A minibinder against the heme-binding protein of Entomomonas moraniae

Target heme-binding protein: MTTDNTGFTRNITSITLACAQKLAQQAEIKARQINVPVTVAVMDASCNLVLHQRMEDALQTSIHVALNKAYSAVSFKVPTYQLAELVQPGAELYGIQHNDPRLVVFGGGFPIWLDGKLVGGLGVAGGTVAQDMQVARFALKQVLSIEI

Starting binder, 94 residues: SSDALARIFRGLPDNAYDHLDPEVAKKLNAVRRKYANSPPSEFVKQKAKVIAQFAKDNGIDKDDEDKIWFLEVFFDTSKNVEEFLAKAKAYLAQ

Folding the sequences together gives this model.
Amino acid sequence: MTTDNTGFTRNITSITLACAQKLAQQAEIKARQINVPVTVAVMDASCNLVLHQRMEDALQTSIHVALNKAYSAVSFKVPTYQLAELVQPGAELYGIQHNDPRLVVFGGGFPIWLDGKLVGGLGVAGGTVAQDMQVARFALKQVLSIEI
Amino acid sequence: SSDALARIFRGLPDNAYDHLDPEVAKKLNAVRRKYANSPPSEFVKQKAKVIAQFAKDNGIDKDDEDKIWFLEVFFDTSKNVEEFLAKAKAYLAQ
């Protein structure tokens, strides 16, 4: 984290709209290749929405699920497929979904790390969890050379 | 396996969750400390062998990057070989 000269402010590195547009474009390409219409959401490092794109025929519920996947990935700084084990009965975070109804604990949300900094999050919804994750993985690899 | 989570949690700064509700942040910080301090289990140490054997037994091409990646995901979210096999077989049945 970078601080200013007085220590009263800090700099936050966040994903740009241009990057989010490229991610959504590559996600759409993969989604069409596997014949699964999806909704894509990109949030910045502060959990502000940057881009929300729904392909025709993507399931109505994918609209909000993609947003919640991106939100959860940025908020918890881990891929959403890894959250499931943390919320099981007997686990430390059991019941945490009652504290934040936007939390999604199944796959398809990924934090975006560049140069050791969390710059945003990507959420994909509309297919099975595996298909959503496949689409997200392709987009991150194509645009940012990120191997997840 | 929690090894992937342990590496992620070890890389986070102490204030990583200060933006969340304080009760949620407290629980997340407790979780990340537990994972960060856990040594790899014997199961985790066998990741490459377990995945390679499953791929061989099921005719999965080692160069099929998508399928191999999913096997890694299933391994990383499993506590033992039995749980991994259940997830990996369910995936192939789709």

The site has two neighboring regions. In one, target Phe76, Val78, Leu86, Leu93 and Ile96 offer a nonpolar surface to the binder's first two helices and their connecting loop. In the other, binder helix 4 lies against target Tyr81, Phe110, Ala130 and Met133, bordered by Lys30, Gln134, Arg137 and Lys141.

All structures and outcomes here are computed predictions, untested by experiment. Each step modifies the best design so far, called the reference, and is compared with it.

Step 1. When L20A and Y91W are modeled together, the complex is destabilized. Leu20, in the binder's loop, rests against target Phe76, which the shorter alanine no longer holds. In helix 5, tryptophan loses the contact that Tyr91 makes with target Ala130. Either loss could be responsible, and neither substitution is kept.

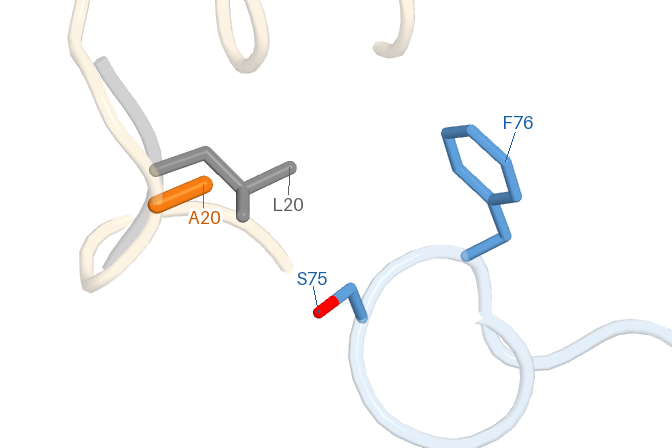
L20A beside target Ser75 and Phe76, with the old side chain gray, the new one orange and target residues blue. Each close-up shows one of several predicted models, with close polar atoms joined by dashes; the text goes by what most predictions agree on, which may be fewer bonds.

Step 2. With L12T and F70M, predicted binding is probably indistinguishable from that of the reference. Threonine gives up the contacts of loop residue Leu12 with target Lys77 and Trp113. In helix 4, methionine covers target Ala130, Met133 and Gln134 as phenylalanine does, suggesting that this patch needs no aromatic ring. The starting design remains the reference.

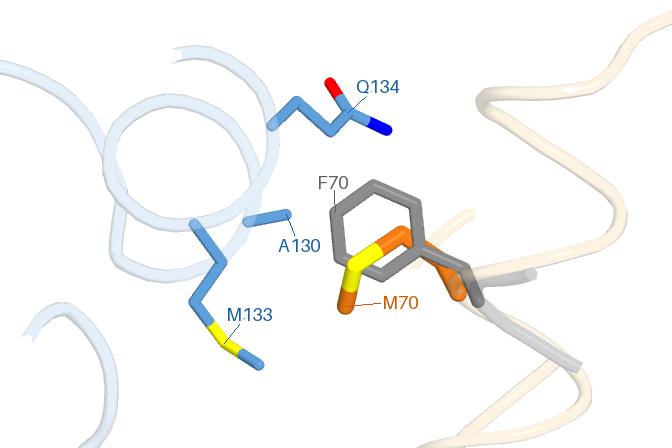
F70M with target Ala130, Met133 and Gln134.

Step 3. Once L20F is introduced, the predicted interaction strengthens. Leucine touches only target Phe76, whereas phenylalanine spans Ser75 and Phe76. The broader ring plausibly covers this surface more fully and suits its aromatic neighbor. L20F is carried forward.

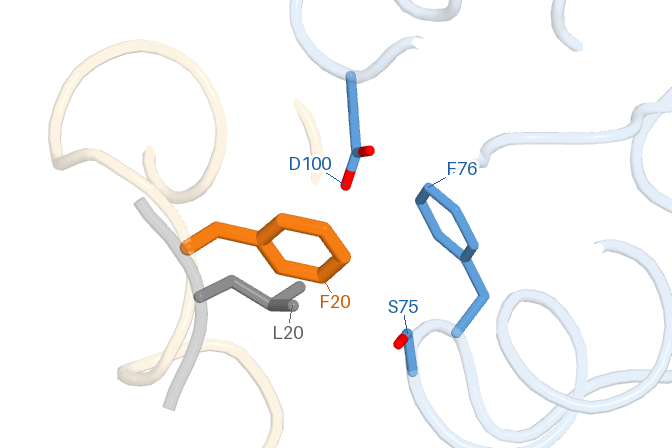
L20F with target Ser75, Phe76 and Asp100.

Step 4. The combination of F9I, F20K and D66L is predicted to weaken binding greatly. In the reference, binder Phe9 grazes target Val78 and Leu86, Phe20 covers target Ser75 and Phe76, and Asp66 bonds with target Gln134 and Arg137. The variant cannot be placed reliably, so its contacts are unknown. A charge on a nonpolar patch and a hydrocarbon among polar partners are both plausible liabilities. The reference stands.

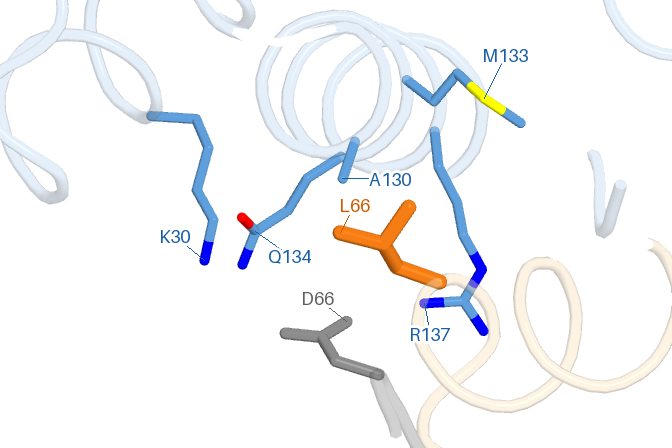
D66L, with the variant overlaid on the reference pose, near target Lys30, Gln134 and Arg137.

Step 5. With W69F and F70M, modeled engagement with the target likely intensifies. Binder Phe69 retains tryptophan's packing against target Phe110, Met133, Arg137 and Ile148, though it loses the hydrogen bond to the Ile148 backbone. Binder Met70 keeps its predecessor's partners, and Glu65 gains a salt bridge to target Arg137. Helix 4 may seat better with the less bulky pair, but neither substitution can be credited alone. Both are kept.

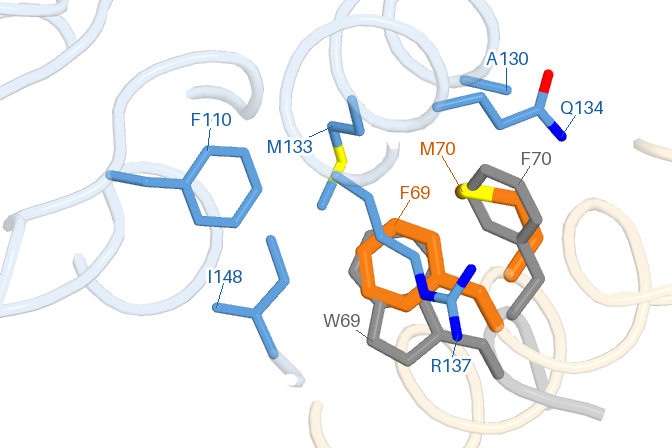
W69F and F70M with target Phe110, Ala130, Met133, Gln134, Arg137 and Ile148.

Step 6. The L5E mutant is expected to bind far less avidly than the reference. Leu5, in binder helix 1, lies against target Gln82 and Leu86, while glutamate keeps only Gln82. A carboxylate is probably a poor fit beside nonpolar Leu86 and the target's acidic Glu85. Leucine stays.

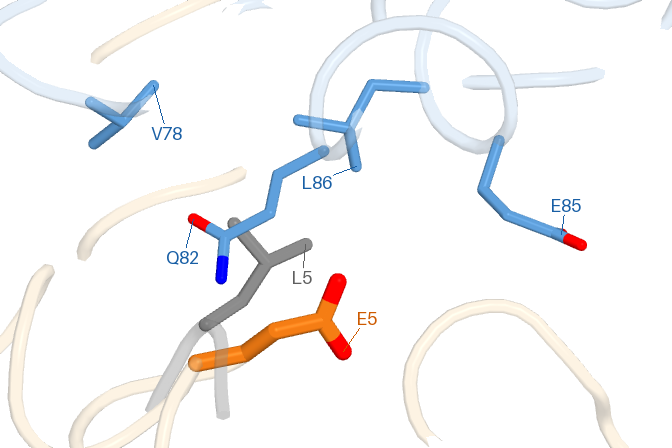
L5E with target Val78, Gln82, Glu85 and Leu86.

Step 7. When V24N, L28I and D66Y are modeled, the complex is strongly destabilized. In binder helix 2, Asn24 keeps target Ile96 but loses Asn99, while Ile28 retains target Phe76 and Leu93 and adds Ile96. Binder Tyr66 exchanges a salt bridge with target Lys30 for a hydrogen bond to the backbone of target Ala130. The lost charge pair, or an amide set against a nonpolar residue, may account for the decline. All three are discarded.

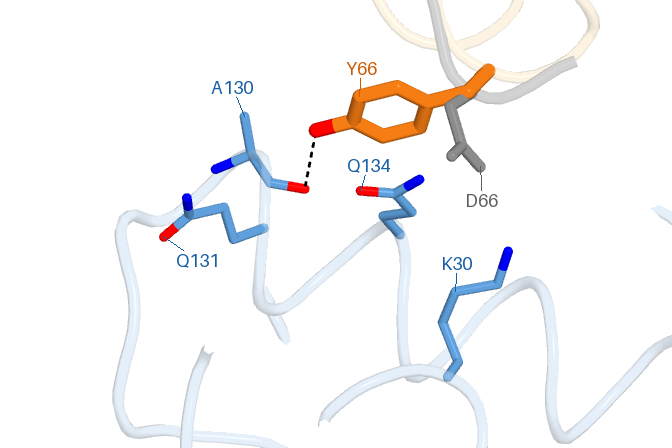
D66Y with target Lys30, Ala130, Gln131 and Gln134.

Step 8. With K34E and F69Y, the predicted complex is probably much looser than the reference. Reversing the charge of binder Lys34 removes its salt bridge to target Glu92. Binder Tyr69 leaves the pocket formed by target Phe110, Met133, Arg137 and Ile148 and hydrogen-bonds to target Lys141 instead, perhaps because its hydroxyl is costly to bury. Binder Glu65 also loses its salt bridges. Neither substitution is retained.

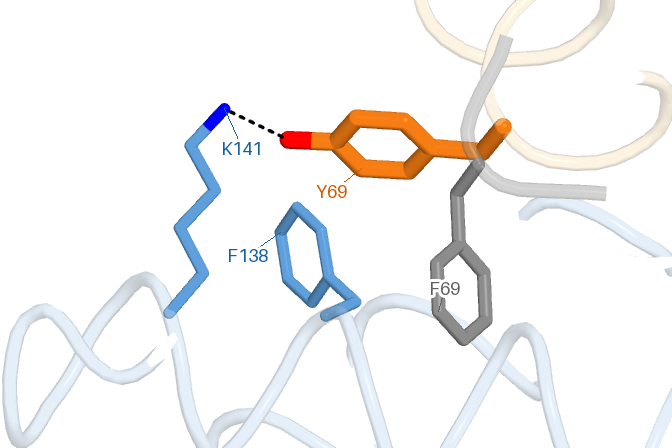
F69Y, with the old binder overlaid on the new pose, near target Phe138 and Lys141.

Step 9. Once F20K and V24I are introduced, the computed interaction weakens sharply. Binder Lys20 abandons target Ser75 and Phe76 and only brushes Ser46. Binder Ile24 keeps target Ile96 and trades Asn99 for Phe76. Because F20K also occurs in step 4, the lost ring is the likelier cause, although neither step isolates it. The reference is unchanged.

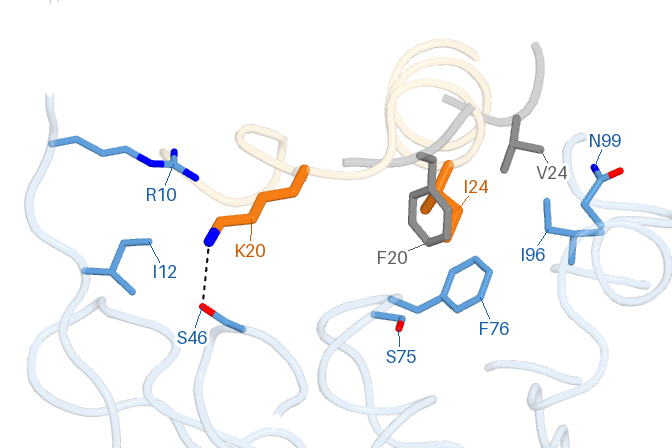
V24I and F20K with target Ser46, Ser75, Phe76, Ile96 and Asn99.

Step 10. Together, V44D, F75A and L85V are predicted to strengthen binding. These positions, in binder helices 3, 4 and 5, make no lasting contact with the target before or after. Elsewhere, binder Leu5 regains target Val78 and binder Asp76 forms a hydrogen bond to target Tyr81. The helices may settle differently, but the contacts do not establish the cause. All three substitutions enter the reference.

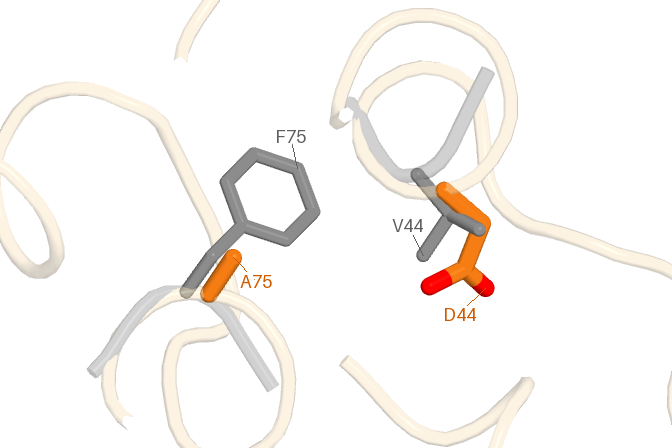
V44D and F75A, with no target residue near enough to be drawn.

Step 11. With K27R, V31A and A48P, modeled engagement likely remains steady. Binder Lys27 only skims target Leu93, whereas arginine lies against target Glu92 and hydrogen-bonds to the Tyr94 backbone. Shortening binder Val31 forfeits target Leu86 and Leu93, leaving Glu92, and position 48 stays out of the interface. Gains and losses may cancel, and nothing is carried forward.

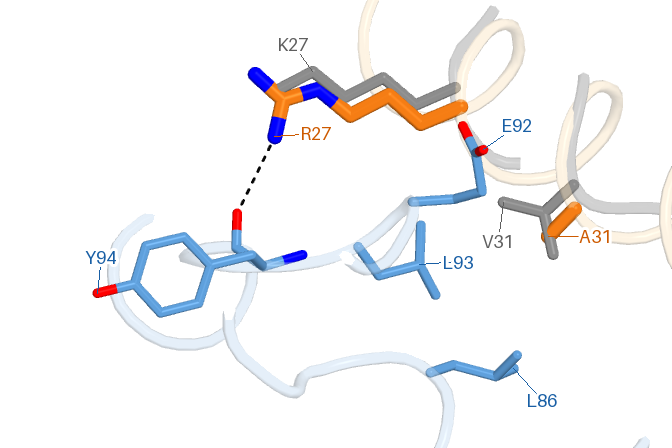
V31A and K27R with target Leu86, Glu92, Leu93 and Tyr94.

Step 12. The mutant bearing N15D and K27R is expected to bind much as the reference does. Binder loop position 15, previously without a steady partner, now grazes target Arg10, and Arg27 again bonds to the backbone of target Tyr94. Such polar contacts may gain little over contact with water. Neither substitution is adopted.

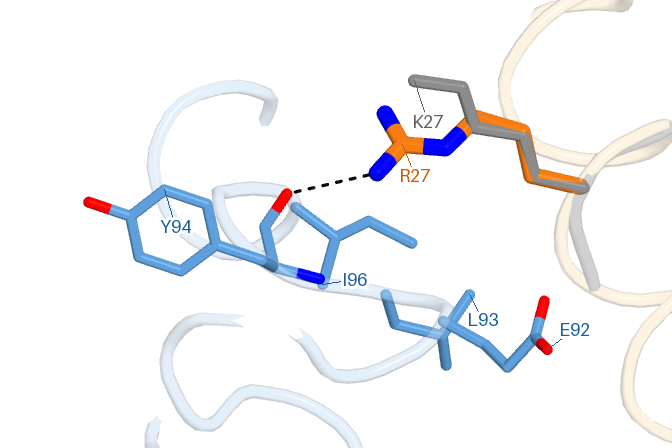
K27R with target Glu92, Leu93, Tyr94 and Ile96.

Step 13. When K27R and V31A are modeled as a pair, the complex is essentially unaffected. Binder Ala31 again keeps only target Glu92, while Arg27 merely brushes target Glu92, Leu93 and Tyr94. As in step 11, binder Tyr35 gains a hydrogen bond to target Glu85, which may offset the lost packing. That comparison also suggests that A48P matters little. The reference stays.

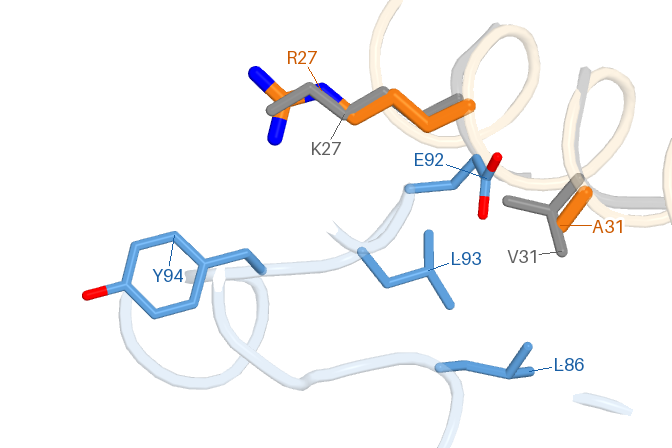
V31A and K27R beside target Leu86, Glu92, Leu93 and Tyr94.

Step 14. With L5E and L28F, predicted binding is probably far looser than in the reference. Binder Phe28 keeps target Phe76, Leu93 and Ile96 and also reaches Leu83. Binder Glu5, however, loses target Val78 and scarcely meets Gln82 and Leu86. L5E alone gives a large decline in step 6 and could explain this one, leaving the value of L28F unresolved. Both are dropped.

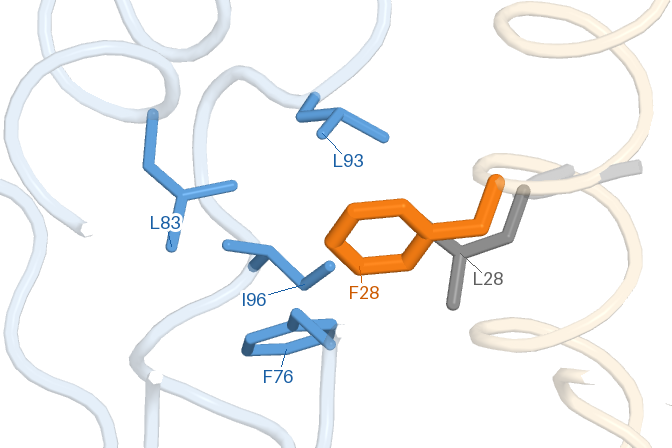
L28F with target Phe76, Leu83, Leu93 and Ile96.

Step 15. The set E65Q, D66S and F69A is predicted to weaken binding. Binder Gln65 loses the salt bridges to target Arg137 and Lys141, and Ser66 replaces the one to target Lys30 with hydrogen bonds to Lys30 and Gln33. Binder Ala69 vacates the pocket and touches only target Gln134. Helix 4 thus loses charge pairing and nonpolar bulk at once, and their shares cannot be separated. The reference is retained.

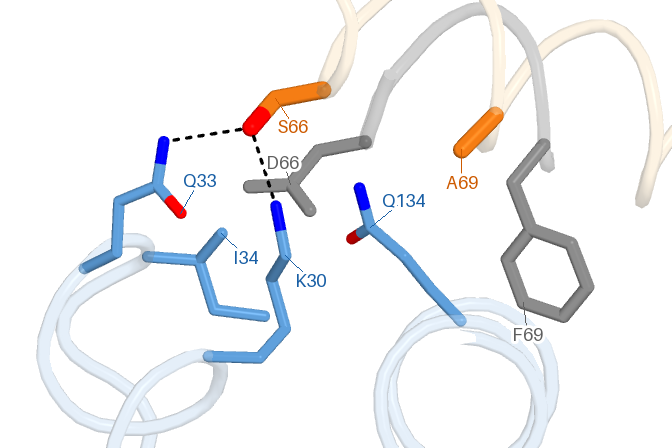
D66S and F69A, with the old binder overlaid on the new pose, near target Lys30, Gln33, Ile34 and Gln134.

Step 16. With V24I and V50I, computed engagement likely holds steady. Binder Ile24 keeps target Ile96 and loses Asn99, while position 50, in helix 3, has no regular target partner in either form. This tolerance supports F20K as the liability in step 9. Neither substitution is kept.

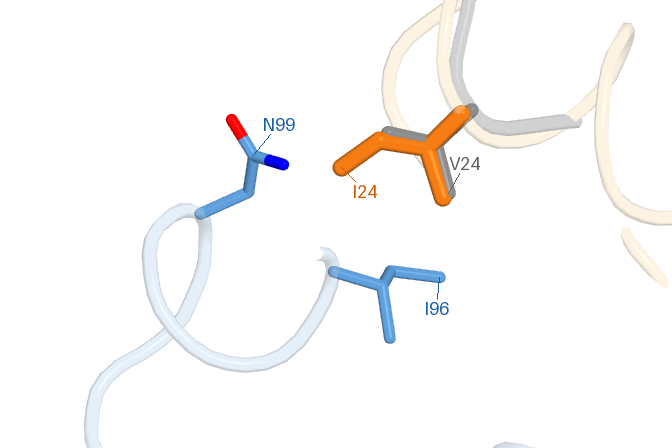
V24I with target Ile96 and Asn99.

The best design overall comes from step 10 and carries L20F, V44D, W69F, F70M, F75A and L85V. It is predicted to bind far better than the starting binder, and its interface is modeled with confidence.

Final binder: SSDALARIFRGLPDNAYDHFDPEVAKKLNAVRRKYANSPPSEFDKQKAKVIAQFAKDNGIDKDDEDKIFMLEVFADTSKNVEEFVAKAKAYLAQ

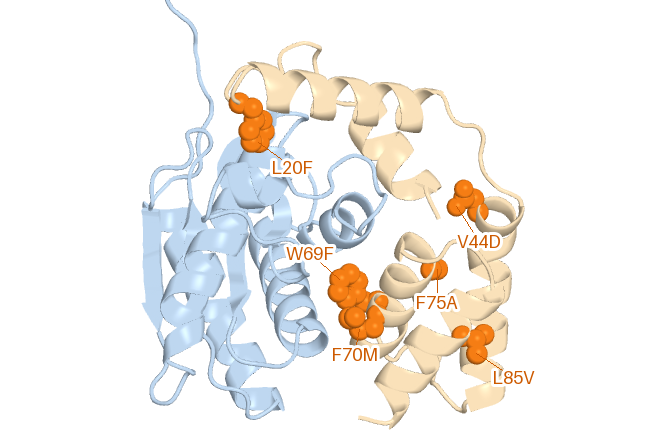
The final complex, with the target pale blue, the binder pale orange and side chains that differ from the start as orange spheres.

The predictions favor nonpolar coverage of both regions of the site. In the first, binder Leu5 meets target Val78 and Leu86, a phenyl ring at binder position 20 covers target Ser75 and Phe76, and aliphatic residues at 24 and 28 face target Ile96 and Leu93. Positions 5 and 20 have the clearest evidence, from single substitutions. In the second region, the favored binder pair is Phe69, in the pocket by target Phe110 and Ile148, and Met70, over target Ala130 and Met133.

Around these patches, the predictions favor keeping complementary charges: acids at binder positions 65 and 66 for target Lys30, Arg137 and Lys141, and lysine at 34 for target Glu92, although these are only ever changed alongside other positions. V44D, F75A and L85V help as a group from outside the interface, whereas added polar contacts at 15 and 27 bring no evident gain. The models argue against glutamate at binder position 5 and, on the less direct evidence of combined substitutions, against alanine or lysine at 20, tyrosine or alanine at 69, and removal of the bordering salt bridges.